# Side-chain requirements of a nanobody against Staphylococcus precorrin-2 dehydrogenase

The site considered here on Staphylococcus precorrin-2 dehydrogenase poses a problem of mixed chemistry. Its helices and loops present aliphatic and aromatic side chains among acidic, basic and neutral polar ones, so a binder has to cover nonpolar surface without stranding polar groups away from water or a partner.

Target sequence: MTSHMPIMVDLHNKHVVVIGGGKVAARRINVVVRYTYNITVISPEVHNDIRSLIEQGIIDWQARRYQSNDVQNADFIIIATDNSELNDSISREASNSALVNVASNAEAGNATFPSIIHRGKLTLSVSTNGASPQLTKQIKNELETKYNESYESYIDFLNQCRIKVKHTSLSASEKQSLLKSLLSEDYFSQMQQQEMLQYLDRLT

Starting nanobody (VHH) sequence: QLQLVESGGGLVQAGGSMRLSCAASRNAISFIVGWHRQAPGKQRELVAKISGLDPYYADSVKGRFTISRDNTKNTVYLQMNSLKVEDTAVYYCAAFDLDQARTYWGQGTQVTVSS

Each mutant was made from the best design so far, called the current lead, and compared with it. All structures and outcomes came from computation, and none was measured in an assay. Numbering is sequential along each chain and follows no antibody scheme. Residues belong to the binder unless identified as the target's.

## CDR3 and CDR1 at the target helices

L98E placed a carboxylate in CDR3, where leucine had rested against target V33 and R34 and made a backbone hydrogen bond to that arginine. Introducing it was predicted to lower binding sharply. The mutant could not be placed reliably on the target. Losing nonpolar contact and desolvating a charge probably cost more than the nearby arginine could repay.

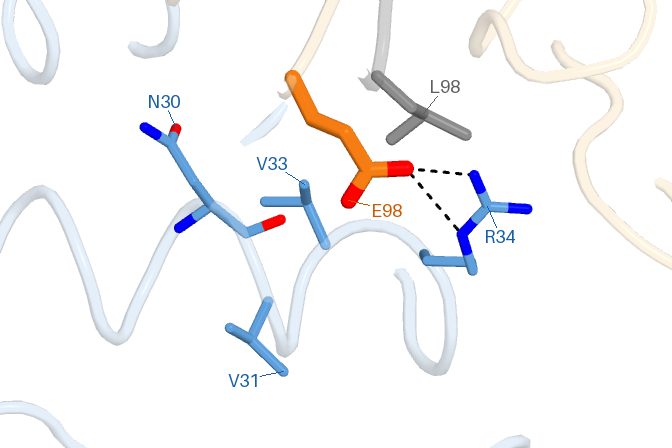
L98E beside target N30, V31, V33 and R34, with the old side chain in gray, the new one in orange and target residues in blue. The close-ups each come from a single predicted structure, whose polar contacts are dashed; the text counts only contacts that most of the models share.

S30H enlarged a CDR1 serine that hydrogen-bonded to target E152. The predicted binding outlook was neutral, and serine was retained. Histidine kept the bond, suggesting room for different polar partners here. Elsewhere, the bonds from N71 to target D156 and from the L98 backbone to target R34 disappeared, as did a close approach between the like charges of D99 and target E152.

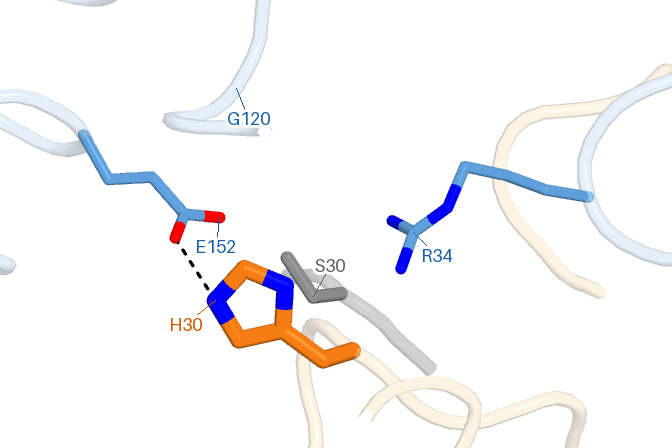
S30H with target R34, G120 and E152.

F96L removed a CDR3 aromatic ring that lay against target L53 and I58. Once it was made, the modelled interaction was about as strong as before, and the current lead stood. Leucine still reached target L53 but not I58. Contacts of I32 with target I58 and of H36 with target Q56 also lapsed, along with the L98 backbone bond. A smaller hydrophobic group apparently sufficed.

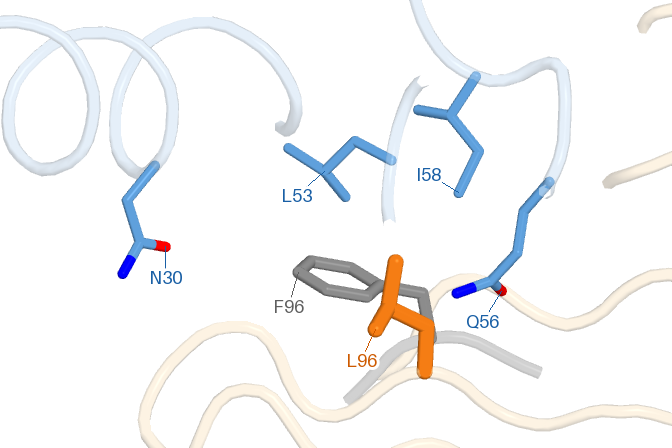
F96L with target N30, L53, Q56 and I58.

A95H put an imidazole at the base of CDR3, where alanine only grazed target Q56. The predicted affinity came out far behind that of the current lead. No dependable complex emerged, and so marginal a contact does not explain the loss. The larger side chain may have disturbed the loop's footing.

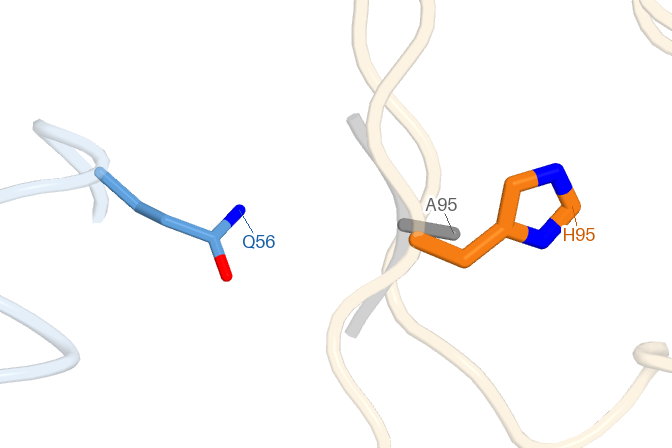
A95H with target Q56.

F96Q replaced the ring covering target L53 and I58 with a polar amide. This was predicted to weaken binding greatly, and the binder's position became uncertain. Since leucine had been tolerated, the likely cause was lost hydrophobicity more than lost aromaticity.

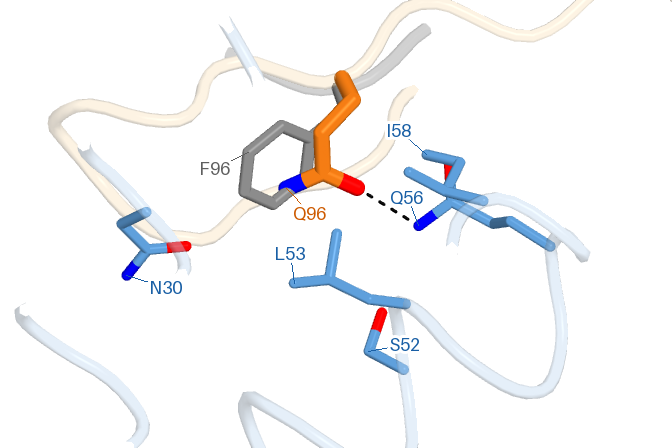
F96Q with target N30, S52, L53, Q56 and I58.

F96W set a larger ring in place of the phenylalanine on target L53 and I58. The computed outlook for binding was essentially unchanged, so phenylalanine stayed. Tryptophan kept both contacts, reached target D49 and S52, and hydrogen-bonded to target N30. The L98 backbone also bonded to target N30, and T72 met target Q194. These additions brought no clear advantage, perhaps because the important nonpolar surface was already covered.

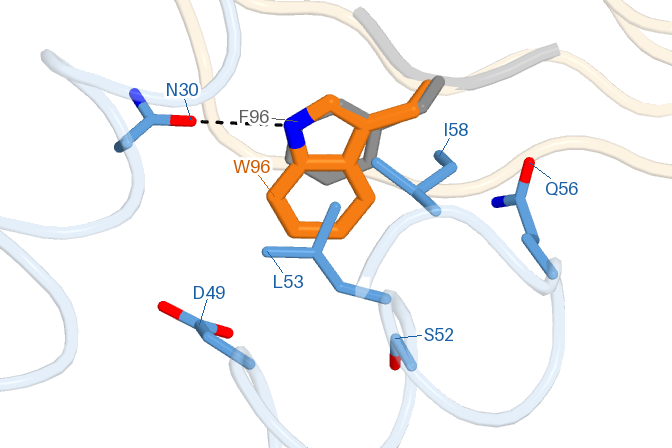
F96W with target N30, D49, S52, L53, Q56 and I58.

L98Q substituted a neutral amide for the leucine lying on target V33 and R34. With this mutation, the predicted interaction was undermined, and no binding mode could be assigned with confidence. The loss was smaller than with glutamate, suggesting that polarity was unfavorable here and that a negative charge added to the penalty.

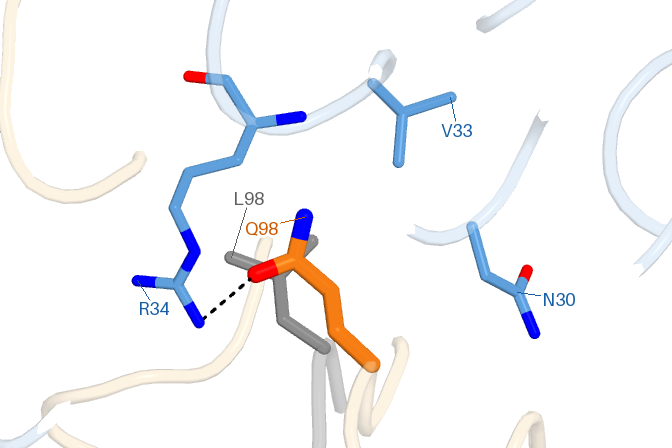
L98Q with target N30, V33 and R34.

R102D reversed the charge of a CDR3 residue that had no persistent contact with the target. Its predicted affinity came out ahead, and the mutant became the current lead. Aspartate likewise made no lasting contact. S51 gained a backbone hydrogen bond to target Y37, while target R34 lost its packing with binder L53 and its bond to the L98 backbone. These shifts do not readily explain the gain, which may have reflected overall charge or loop shape.

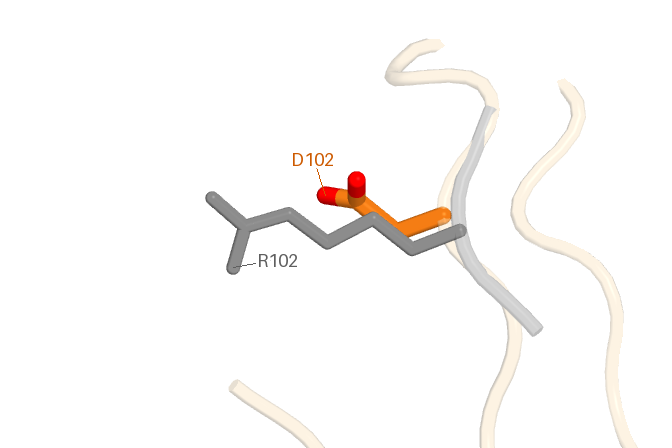
R102D, with no target residue near enough to be drawn.

## CDR2 and the loop around target Y37

D54L exchanged a CDR2 aspartate, hydrogen-bonded to target H12, for a hydrophobic side chain. Introducing it was expected to lower binding severely, and no reliable pose was obtained. Leucine could not supply that bond, but its bulk or its backbone preferences in a tight loop may also have been responsible.

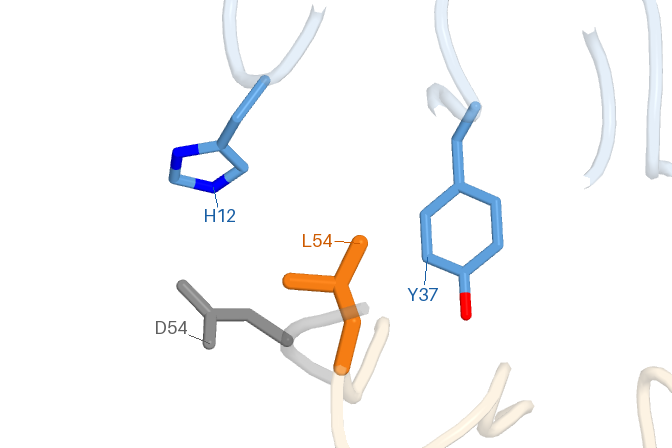
D54L laid onto the earlier design's pose, with target H12 and Y37.

L53V shortened the binder leucine that lay along target Y35, T36 and Y37. The predicted binding outlook was strongly negative, with no well-defined complex. Valine is also hydrophobic but branches closer to the backbone, so reach and shape probably mattered at this position.

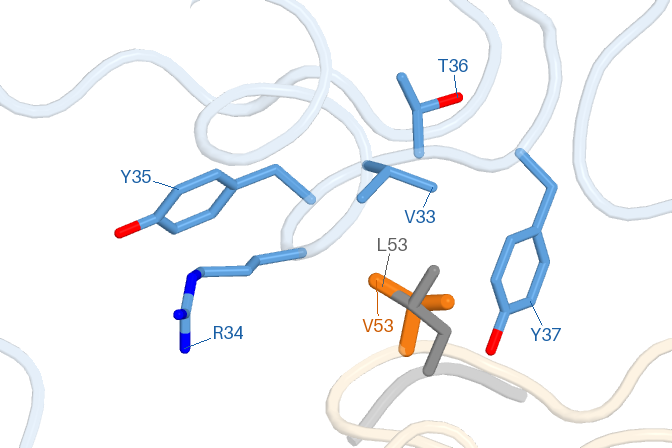
L53V with target V33, R34, Y35, T36 and Y37.

S51E altered a serine that held target Y37 through both side-chain and backbone hydrogen bonds. Once it was made, the modelled interaction was badly undermined, and the binder found no settled position. A long, charged side chain probably could not fit where the small hydroxyl had approached the tyrosine.

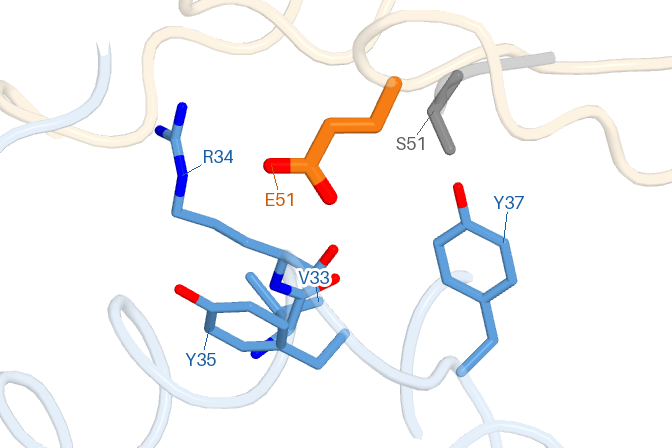
S51E with target V33, R34, Y35 and Y37.

L53Y put a phenol ring in place of the leucine against target Y35, T36 and Y37. The computed affinity fell behind that of the current lead. Tyrosine instead touched target D156 and hydrogen-bonded to it. At target Y37, S51 traded its side-chain bond for packing, and D54 gained a backbone bond. The ring seemed ill suited to leucine's place on the loop, and its new partner apparently did not compensate.

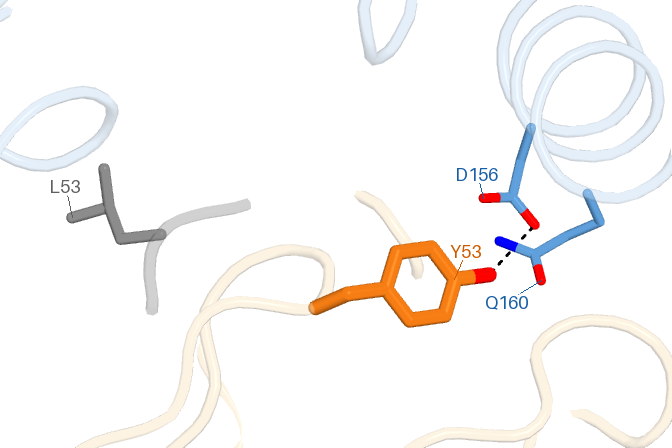
L53Y with target D156 and Q160, the old binder laid onto the new pose.

## Nonpolar positions in CDR1 and CDR3

A28V added bulk to a CDR1 alanine that made no consistent contact with the target. Introducing it was predicted to raise binding, and it joined R102D in the current lead. Valine made no consistent contact either, and the S51 backbone bond to target Y37 was lost. The contacts leave the gain unexplained, although a branched residue might have steadied CDR1.

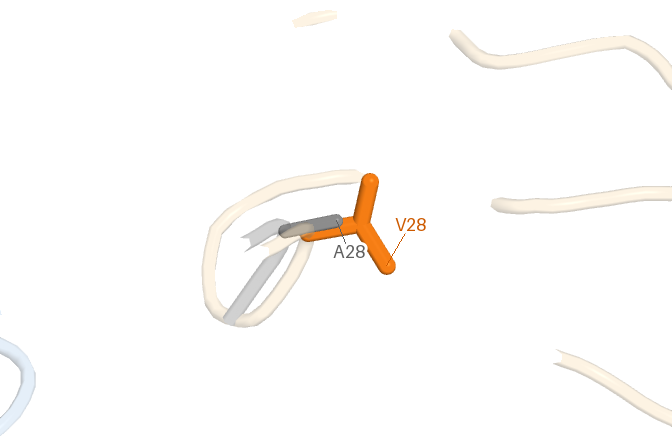
A28V, with no target residue near enough to be drawn.

F96Q was made again in this new background, where phenylalanine still covered target L53 and I58. The computed outlook for binding was strongly negative, and the complex was again poorly defined. The mutations at 28 and 102 had apparently not relieved the need for a hydrophobic group at 96.

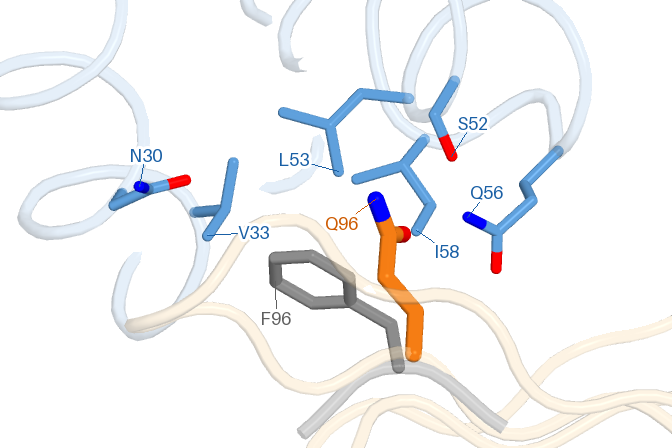
F96Q laid onto the earlier design's pose, with target N30, V33, S52, L53, Q56 and I58.

## The tip of CDR2

D54G removed the side chain of an aspartate that by now only brushed target H12 and Y37. Once it was made, the predicted interaction was greatly strengthened, and the mutation was carried into the current lead. G54 formed a backbone hydrogen bond to target Y37, and S51 regained its own. Glycine's small size and conformational freedom probably let the loop settle against the tyrosine. That would also fit D54L, pointing to leucine's shape more than to the missing carboxylate.

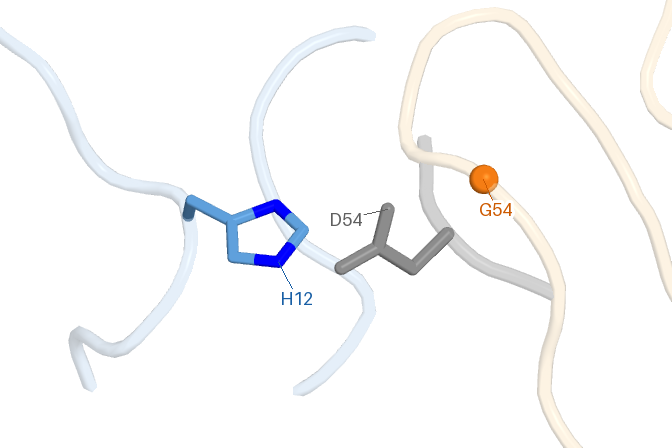
D54G with target H12.

L53D brought a negative charge to the binder position that now spanned target R34, Y35, T36 and Y37. Set against the current lead, its predicted affinity came out far behind. Aspartate made only glancing contact with target H12, Y35 and T36, and a new salt bridge between R26 and target E152 did not offset the loss. Together with valine and tyrosine, this suggested a need for both leucine's shape and its nonpolar character.

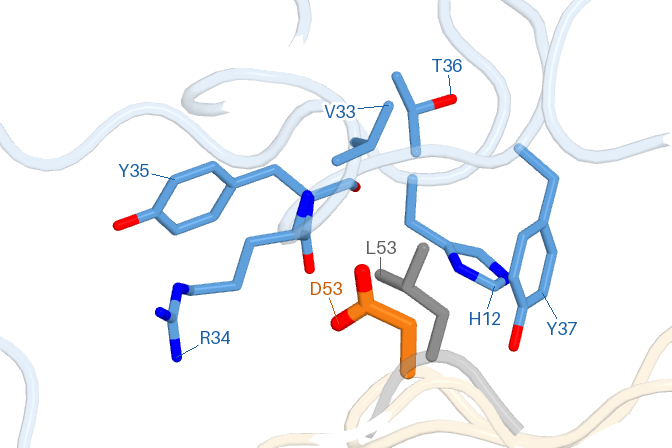
L53D with target H12, V33, R34, Y35, T36 and Y37.

## CDR1 and the acidic helix

S30N replaced the hydroxyl bonded to target E152 with an amide. Introducing it was predicted to leave binding intact, and the current lead was kept. Asparagine preserved the hydrogen bond, although I29 lost contact with target D156. Serine, histidine and asparagine can all donate a hydrogen bond to a carboxylate, which probably explains their similar outcomes.

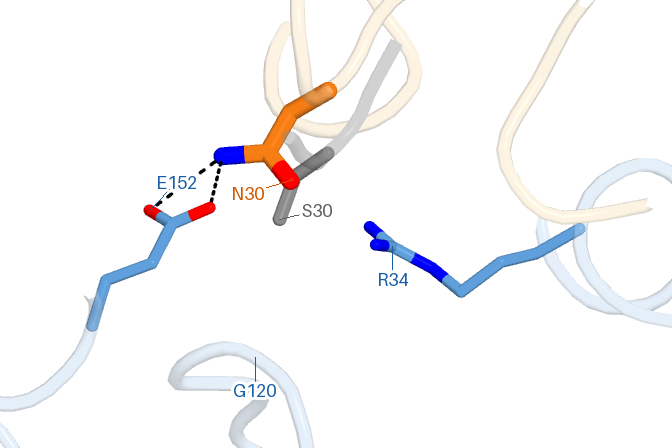
S30N with target R34, G120 and E152.

I29H placed a polar ring where isoleucine leaned on target E152 and D156. The predicted binding outlook was neutral, and the mutation was not adopted. Histidine lay against target E152 and hydrogen-bonded to it, but no longer touched target D156. The new bond may have balanced the lost packing.

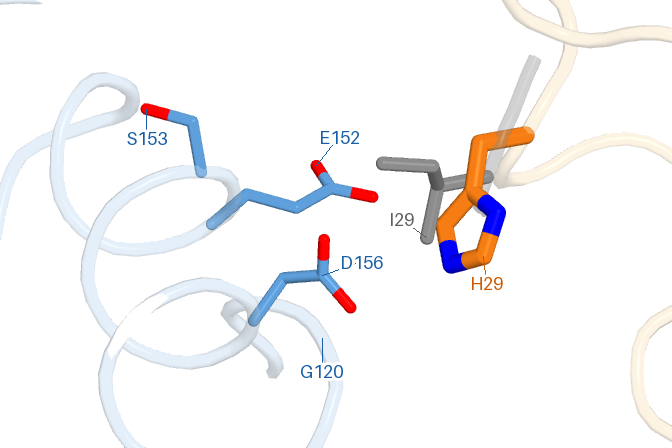
I29H with target G120, E152, S153 and D156.

## The interface as a whole

The best design carried A28V, D54G and R102D. It was predicted to bind far better than the starting nanobody, and its interface was modelled with confidence.

Final sequence: QLQLVESGGGLVQAGGSMRLSCAASRNVISFIVGWHRQAPGKQRELVAKISGLGPYYADSVKGRFTISRDNTKNTVYLQMNSLKVEDTAVYYCAAFDLDQADTYWGQGTQVTVSS

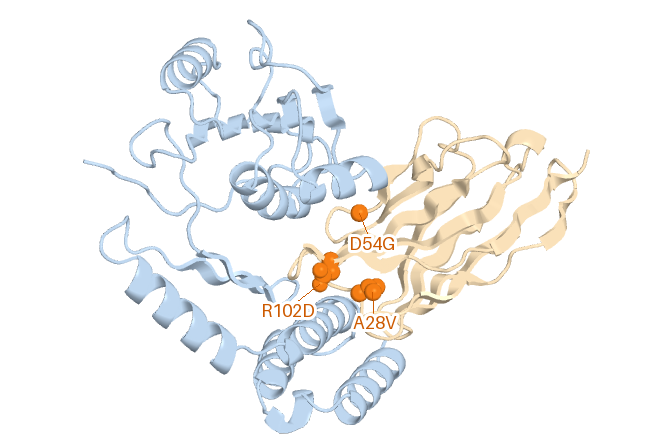
The final complex, with the target in pale blue, the binder in pale orange and side chains that differ from the start as orange spheres.

The predictions favored hydrophobic side chains at binder positions 53, 96 and 98. Position 53, lying along target R34 to Y37, preferred leucine to shorter, aromatic or acidic replacements. Position 96, facing target L53 and I58, accepted phenylalanine, leucine or tryptophan. Position 98, on target V33 and R34, preferred leucine to either polar alternative.

Around target Y37, the predictions favored a compact CDR2, with serine at 51 and glycine at 54 making backbone hydrogen bonds. The edge facing target E152 was more permissive, accepting several hydrogen-bond donors at 30 and isoleucine or histidine at 29. Valine at 28 and aspartate at 102 were favored without lasting target contact. Other links, including K49 to target G57, Y56 to target Y37, D99 to target R34 and T103 to target Q56, were present in the final model but were not tested by mutation.

The changes to avoid, according to these predictions, were polar groups at 96 and 98, departures from leucine at 53, and larger side chains at the small positions, as with glutamate at 51, leucine at 54 and histidine at 95.